Researcher: The target is a signal recognition particle protein from Hyphomicrobiales: MADTNYDLAESLGNLIAAEEFCDLSYNQDAIASFIEQKVPADDLEFVNSLDTDILYASDQLSEMSGSRKTAFCTQIKRTAKHYGFSK

The starting antibody Fv, numbered sequentially along each chain, is: VH: QVQLVQSGAEVKKPGSSVKVSCKASGGSISNRAVSWVRQAPGQGLEWMGGIDSIFGTINYAQKFQGRVTITADESTSTAYMELSSLRSEDTAVYYCARRGHGGVGLAFWGQGTLVTVSS VL: DIQMTQSPSSLSASVGDRVTITCRASQSVHILLNWYQQKPGKAPKLLIYAASSLESGVPSRFSGSGSGTDFTLTISSLQPEDFATYYCQQTSGSRATFGQGTKVEIK

Predicted structure:
Amino acid sequence: MADTNYDLAESLGNLIAAEEFCDLSYNQDAIASFIEQKVPADDLEFVNSLDTDILYASDQLSEMSGSRKTAFCTQIKRTAKHYGFSK
Amino acid sequence: QVQLVQSGAEVKKPGSSVKVSCKASGGSISNRAVSWVRQAPGQGLEWMGGIDSIFGTINYAQKFQGRVTITADESTSTAYMELSSLRSEDTAVYYCARRGHGGVGLAFWGQGTLVTVSS
Amino acid sequence: DIQMTQSPSSLSASVGDRVTITCRASQSVHILLNWYQQKPGKAPKLLIYAASSLESGVPSRFSGSGSGTDFTLTISSLQPEDFATYYCQQTSGSRATFGQGTKVEIK
Repeated sequence: MADTNYDLAESLGNLIAAEEFCDLSYNQDAIASFIEQKVPADDLEFVNSLDTDILYASDQLSEMSGSRKTAFCTQIKRTAKHYGFSK
Repeated sequence: QVQLVQSGAEVKKPGSSVKVSCKASGGSISNRAVSWVRQAPGQGLEWMGGIDSIFGTINYAQKFQGRVTITADESTSTAYMELSSLRSEDTAVYYCARRGHGGVGLAFWGQGTLVTVSS
Repeated sequence: DIQMTQSPSSLSASVGDRVTITCRASQSVHILLNWYQQKPGKAPKLLIYAASSLESGVPSRFSGSGSGTDFTLTISSLQPEDFATYYCQQTSGSRATFGQGTKVEIK
């Protein structure tokens, strides 16, 4: 069985949680392709880890406002574009 | 397999400081989700502080604000906790712990470091 | 800071009993609640994360439930090796907190 890449799940979870927080709309096919390339098919734990990471990140982001949110979301937009999740 | 190895037991005088190290092996110890937890003899677990992986900030429990400093050196895979102005009630076992699944559970724990403050 | 209150503080039970431990948060922590087991002289061991997710290698007799402010750890059939102290921990917001612990003694 493949070892779950928890760092990847956390990074992806942060980016996904930021979609709604930053009023973005990611390309779902791009997300699927990313997972197919980076996550072994027999890694059944990854999705559970990702779900929890999304929840944790969403909770933490809810405390962010003002100029911090603007700066964060500006960088998230660049990161999402870099990974092909948005245009 | 991540393993966390802490520095050895220490005996300190009141008013001094202690710095406990926590080295990761068998995997990475990023700054994400590293927490410090202590336990006085016969008492419960007490969260002291940790590094927030999303914001990269260090958060401390209100009780320890101003007395504790948490740092990490990624090049050596080592985290540190320094507690100043020690008192006898700071006598405890100090643990480092790292988040595992979903960033919420402390899945990996060090063996603990006994710090005794004699007065 | 969010206060976590566990009940009971201690309990005695027989092998095979169903044991229930509760944890109450002073405000909602959603499902960001973990359970740990600690045996004397040992570091804590993660049992349940995110309220109900069973950590790898933990026996299926352990389960967790709840959301918001009220959480439960259940041991469906207590075993001799389950003699330990159990702690809940919330990780919502910037500062985590532990409950005061529940000591489980086997008759």

Modeller: Every structure and binding outcome here is a computed prediction, not a measurement.

Researcher: Are heavy-chain Arg99 to Lys and light-chain Ser94 to Gly likely to make the binder stickier?

Modeller: No, likely unchanged, so the start remains the running best. Lysine, also positive, keeps arginine's salt bridge to target Glu10 and its packing on Tyr56. Light-chain position 94 only grazes the target either way.

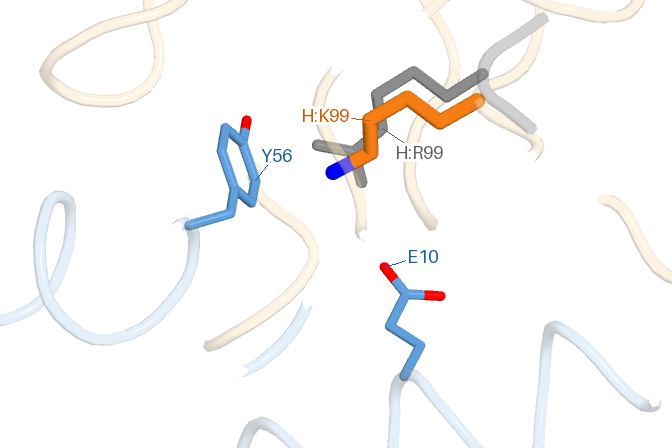
Heavy-chain Arg99 to Lys near target Glu10 and Tyr56, with the old side chain gray, the new orange and target residues blue. Dashes in these pictures mark polar contacts in a single prediction; the text counts only contacts that most of the models share.

Researcher: Evaluate heavy-chain Ser28 to Lys, Arg32 to Tyr and His101 to Tyr.

Modeller: Predicted affinity decreases, and no reliable complex emerges. Heavy-chain Arg32 pairs with target Glu10, a salt bridge tyrosine cannot make, while His101 hydrogen-bonds and packs with target Tyr6. Heavy-chain Ser28 is peripheral. No one replacement can be blamed.

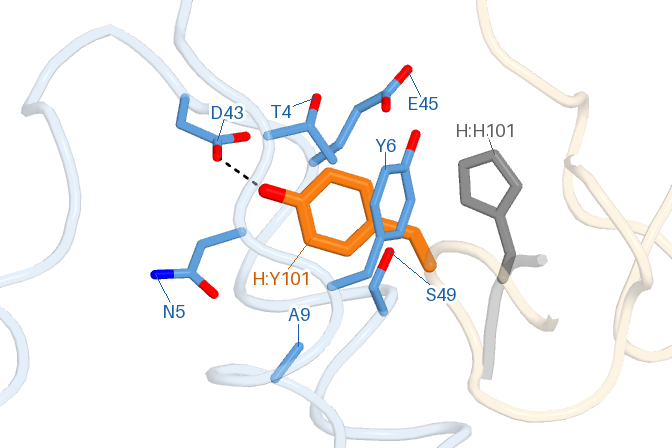
Heavy-chain His101 to Tyr near target Tyr6.

Researcher: Does light-chain Leu32 to Pro make it stickier?

Modeller: No, it is predicted to be less sticky, with no dependable placement. The leucine lies against target Leu55, Tyr56 and Asp59. Proline probably lacks that reach and may distort the loop.

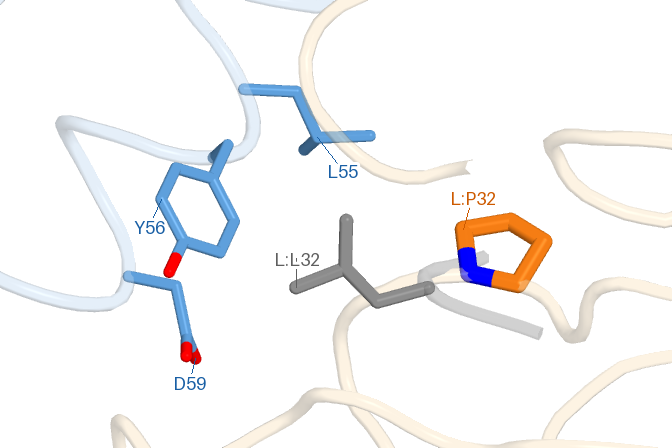
Light-chain Leu32 to Pro near target Leu55, Tyr56 and Asp59.

Researcher: Are heavy-chain Gly100 to Ala and His101 to Phe likely to help?

Modeller: No, binding is likely weaker, and the placement is uncertain. Phenylalanine cannot make histidine's hydrogen bond to target Tyr6. The glycine has no steady contact, but alanine could restrict the loop, so either may be responsible.

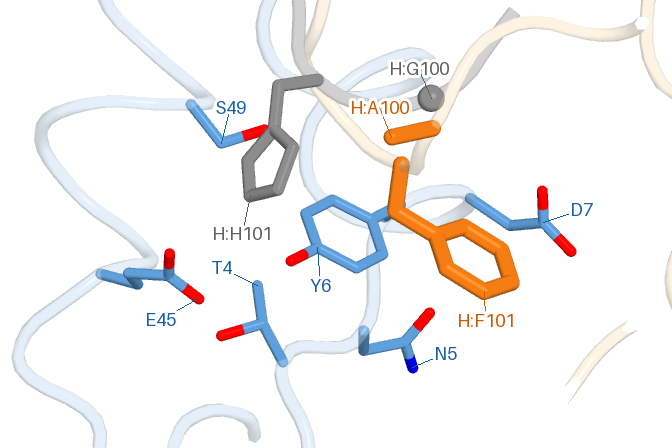
Heavy-chain Gly100 to Ala and His101 to Phe, overlaid on the earlier pose near target Tyr6.

Researcher: Evaluate light-chain Thr91 to Ile and Gly93 to Arg.

Modeller: Predicted affinity increases, making this the running best. Isoleucine packs on target Tyr56, which threonine only brushes. Light-chain Arg93 keeps the backbone hydrogen bond to target Asp59 but loses the one to Gln60, and heavy-chain Arg99 gains a salt bridge to target Asp53. Both extra hydrophobic contact and positive charge plausibly suit this acidic helix.

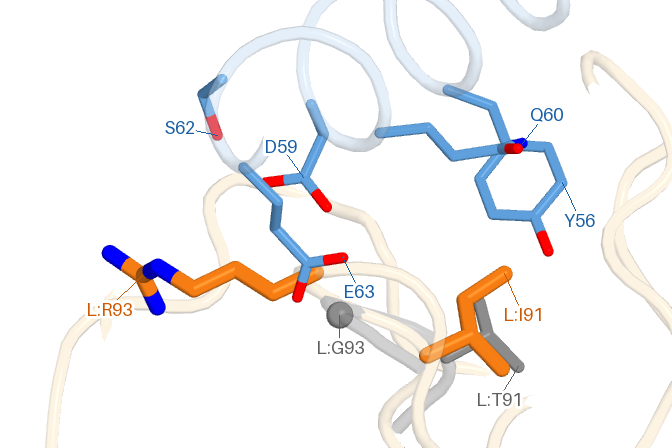
Light-chain Thr91 to Ile and Gly93 to Arg near target Tyr56, Asp59 and Gln60.

Researcher: Does heavy-chain Gly102 to Ile make it stickier?

Modeller: Yes, it is predicted to be stickier and is carried forward. Glycine hardly reaches the target, whereas isoleucine rests on target Glu45 and Ser49, probably filling unused space. Heavy-chain Gly103 also gains a backbone hydrogen bond to target Ser49.

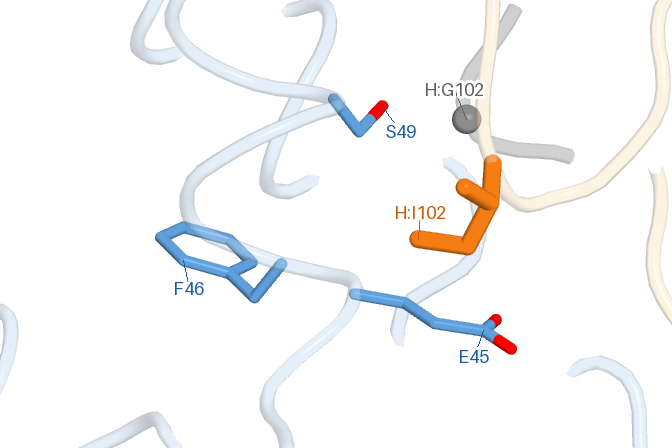
Heavy-chain Gly102 to Ile near target Glu45 and Ser49.

Researcher: Are heavy-chain His101 to Asp and Gly103 to Pro, with light-chain Leu32 to Pro, likely to help?

Modeller: No, binding is likely far weaker, with no trustworthy complex. The old residues touch target Tyr6, Ser49 and the patch around Leu55, respectively, so contacts from both chains are at risk together.

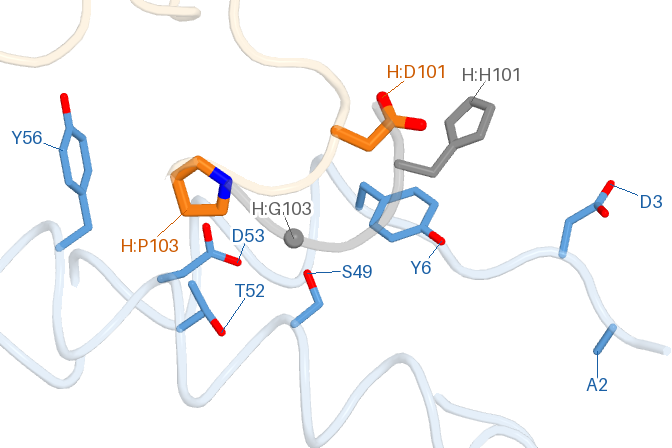
Heavy-chain His101 to Asp and Gly103 to Pro near target Tyr6, Ser49 and Asp53.

Researcher: Evaluate heavy-chain Ser30 to Asn and Phe55 to His, with light-chain Ser56 to Asp.

Modeller: No discernible effect on affinity is predicted, so the running best stands. Histidine keeps phenylalanine's packing on target Gln60 and Met64 and hydrogen-bonds to the Gln60 backbone, but loses Leu61 and Phe72. The asparagine gives up a backbone bond to target Tyr6, and the aspartate sits near like-charged target Glu45. The contacts don't explain why this costs so little.

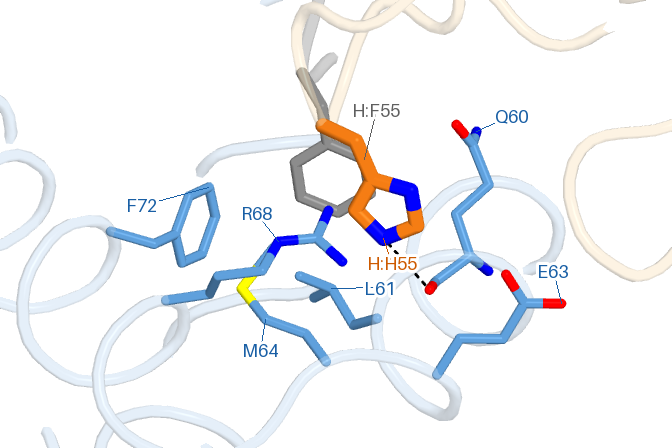
Heavy-chain Phe55 to His near target Gln60, Leu61, Met64 and Phe72.

Researcher: Do heavy-chain His101 to Asp and Gly103 to Pro make it stickier by themselves?

Modeller: No, it is predicted to be far less sticky. Aspartate still lies against target Tyr6. Proline packs on target Thr52 and Asp53, but glycine's backbone bond to Ser49 disappears, as do light-chain contacts with target Asn48 and Thr52.

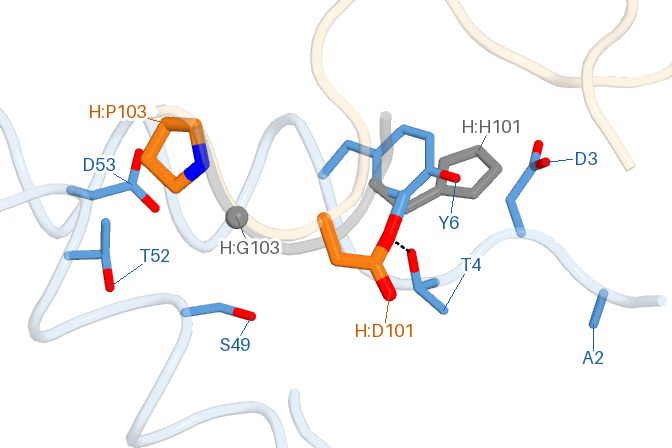
Heavy-chain His101 to Asp and Gly103 to Pro near target Tyr6, Thr52 and Asp53.

Researcher: Is heavy-chain Gly103 to Pro alone likely to help?

Modeller: No, binding is likely weaker. The same contacts go, and proline, having no backbone NH, may fit poorly beside target Ser49 in this pose. The drop is smaller than in the previous step, suggesting that heavy-chain Asp101 adds a cost there.

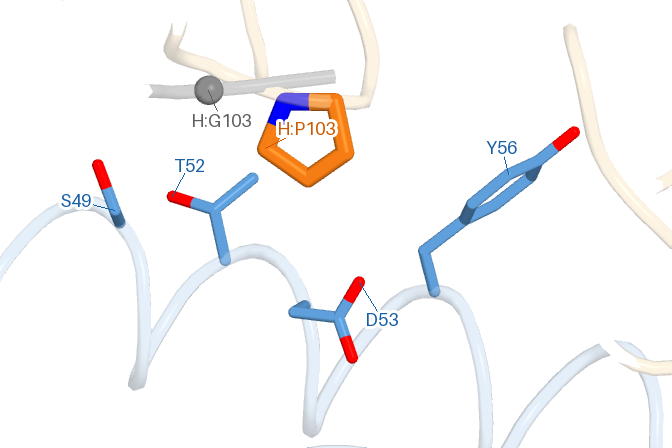
Heavy-chain Gly103 to Pro near target Ser49, Thr52 and Asp53.

Researcher: Evaluate heavy-chain Ile54 to Thr, His101 to Asp and Gly103 to Pro.

Modeller: Predicted affinity increases, and all three enter the running best. Threonine trades isoleucine's packing on target Asn14, Ala57, Gln60 and Leu61 for a hydrogen bond to Gln60, and the pose shifts. Proline now packs on target Glu10, Asp53 and Tyr56, while heavy-chain Ile102 leaves target Ser49 to join the aspartate against Tyr6. The other two replacements fare badly without threonine, so this smaller, polar residue seems to allow a pose that accommodates them.

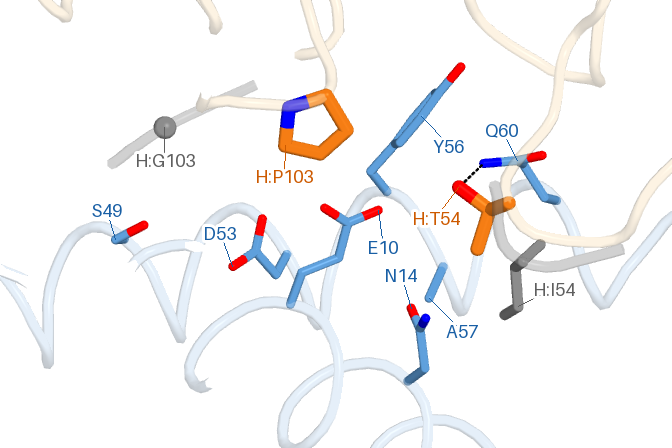
Heavy-chain Ile54 to Thr and Gly103 to Pro near target Glu10, Asp53, Tyr56 and Gln60.

Researcher: Does heavy-chain Ile102 to Gly make it stickier?

Modeller: No, it is predicted to be less sticky. Packing on target Tyr6 fades to a light touch, and heavy-chain Pro103 leaves target Tyr56, although heavy-chain Arg99 regains its bridge to target Asp53. Bulk here seems useful in both poses.

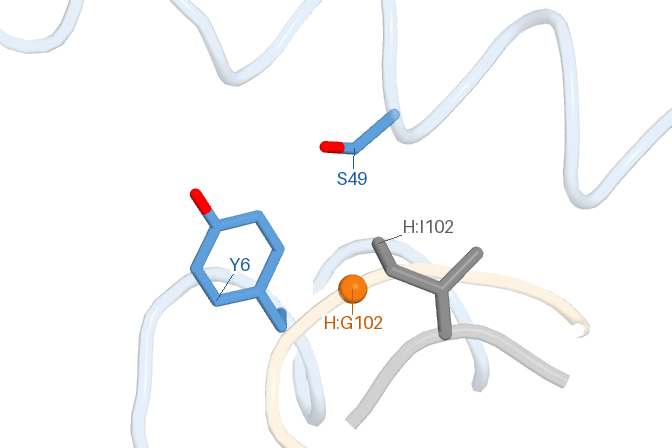
Heavy-chain Ile102 to Gly near target Tyr6 and Ser49.

Researcher: Are heavy-chain Ile102 to Gly with light-chain His30 to Asn and Leu32 to Pro likely to help?

Modeller: No, binding is likely far weaker, with no credible placement. The isoleucine covers target Tyr6, and both light-chain residues pack on target Leu55. The glycine and proline each hurt alone, so asparagine's share is unknown.

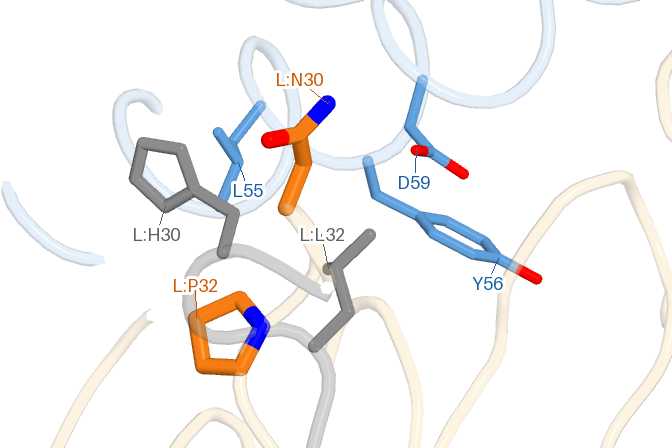
Light-chain His30 to Asn and Leu32 to Pro, overlaid on the earlier pose near target Leu55, Tyr56 and Asp59.

Researcher: Evaluate heavy-chain Arg99 to His with light-chain Leu32 to Val and Arg93 to Glu.

Modeller: Predicted affinity decreases sharply. Histidine loses the salt bridge to target Glu10, and the shorter valine loses leucine's steady contacts. Glutamate keeps the backbone bond to target Asp59 but stops packing on Glu63, and brings negative charge to an acidic patch. Any of these could contribute.

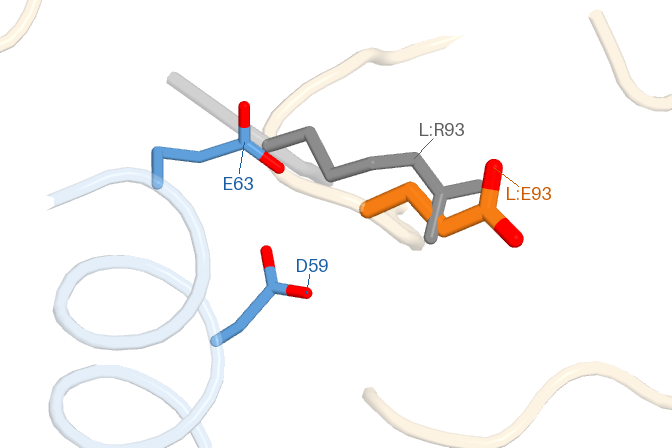
Light-chain Arg93 to Glu near target Asp59 and Glu63.

Researcher: Do heavy-chain Phe55 to Glu and light-chain Leu32 to Ile make it stickier?

Modeller: No, it is predicted to be far less sticky, without a reliable complex. The phenylalanine sits among target Ala57, Gln60, Leu61, Met64 and Phe72, a largely hydrophobic site where a charge probably fits badly. Isoleucine's different branching may also spoil leucine's fit.

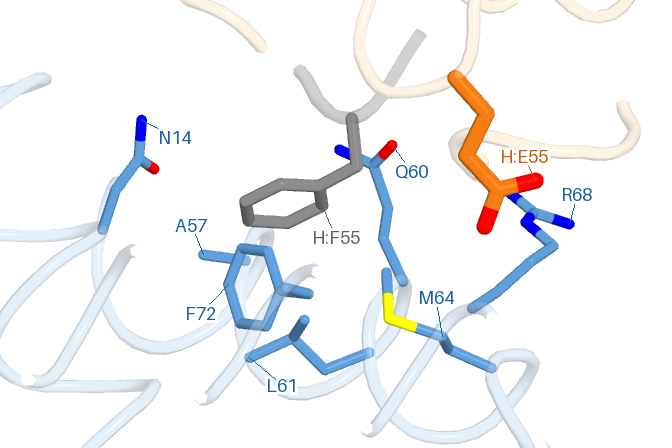
Heavy-chain Phe55 to Glu, overlaid on the earlier pose near target Leu61, Met64 and Phe72.

Researcher: Is light-chain Leu32 to Pro likely to help the current running best?

Modeller: No, binding is likely far weaker, and no convincing placement appears. Leucine's packing on target Leu55, Tyr56 and Asp59 survives the pose shift and apparently remains important.

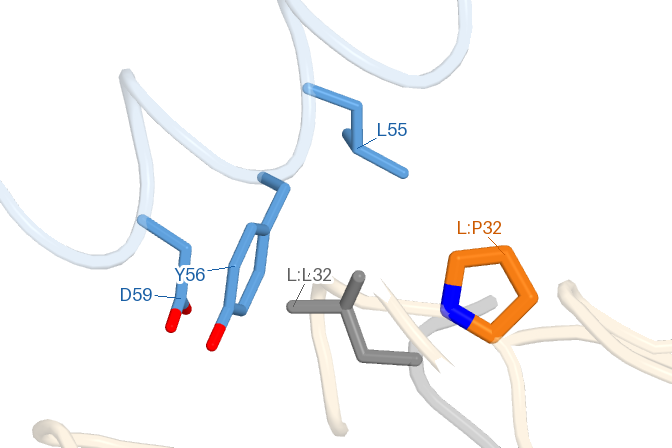
Light-chain Leu32 to Pro, overlaid on the earlier pose near target Leu55, Tyr56 and Asp59.

Researcher: Which design is best overall?

Modeller: The one with heavy-chain Thr54, Asp101, Ile102 and Pro103 and light-chain Ile91 and Arg93. It is predicted to bind far better than the start, with a moderately confident interface: VH: QVQLVQSGAEVKKPGSSVKVSCKASGGSISNRAVSWVRQAPGQGLEWMGGIDSTFGTINYAQKFQGRVTITADESTSTAYMELSSLRSEDTAVYYCARRGDIPVGLAFWGQGTLVTVSS VL: DIQMTQSPSSLSASVGDRVTITCRASQSVHILLNWYQQKPGKAPKLLIYAASSLESGVPSRFSGSGSGTDFTLTISSLQPEDFATYYCQQISRSRATFGQGTKVEIK

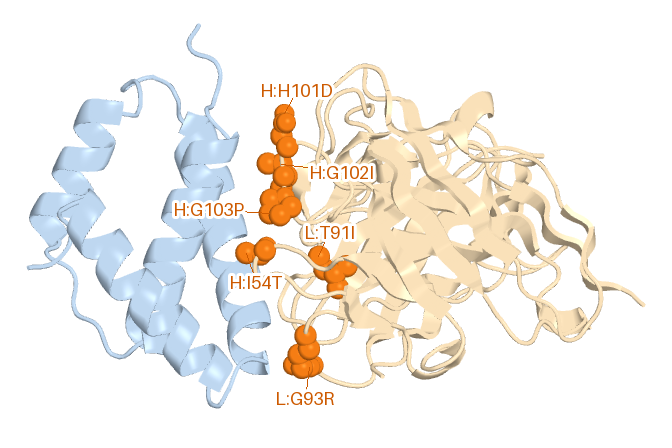
The final complex, target pale blue and binder pale orange, with side chains that differ from the start as orange spheres.

Researcher: What does this target want from a binder?

Modeller: The predictions favor hydrophobic cover over target Leu55 and Tyr56, from light-chain Ile31, Leu32 and Ile91 and heavy-chain Val104. They favor a ring at heavy-chain 55 near target Met64, and isoleucine's bulk at heavy-chain 102 against target Tyr6. The polar anchors are arginine, or possibly lysine, at heavy-chain 99 for target Glu10, light-chain Ser92 and the Arg93 backbone for target Asp59, and heavy-chain Thr54 for target Gln60.

They disfavor proline at light-chain 32, glycine at heavy-chain 102, and heavy-chain Pro103, with or without Asp101, when Thr54 is absent. Acidic residues at heavy-chain 55 or light-chain 93 also look risky, though they appear only alongside other replacements.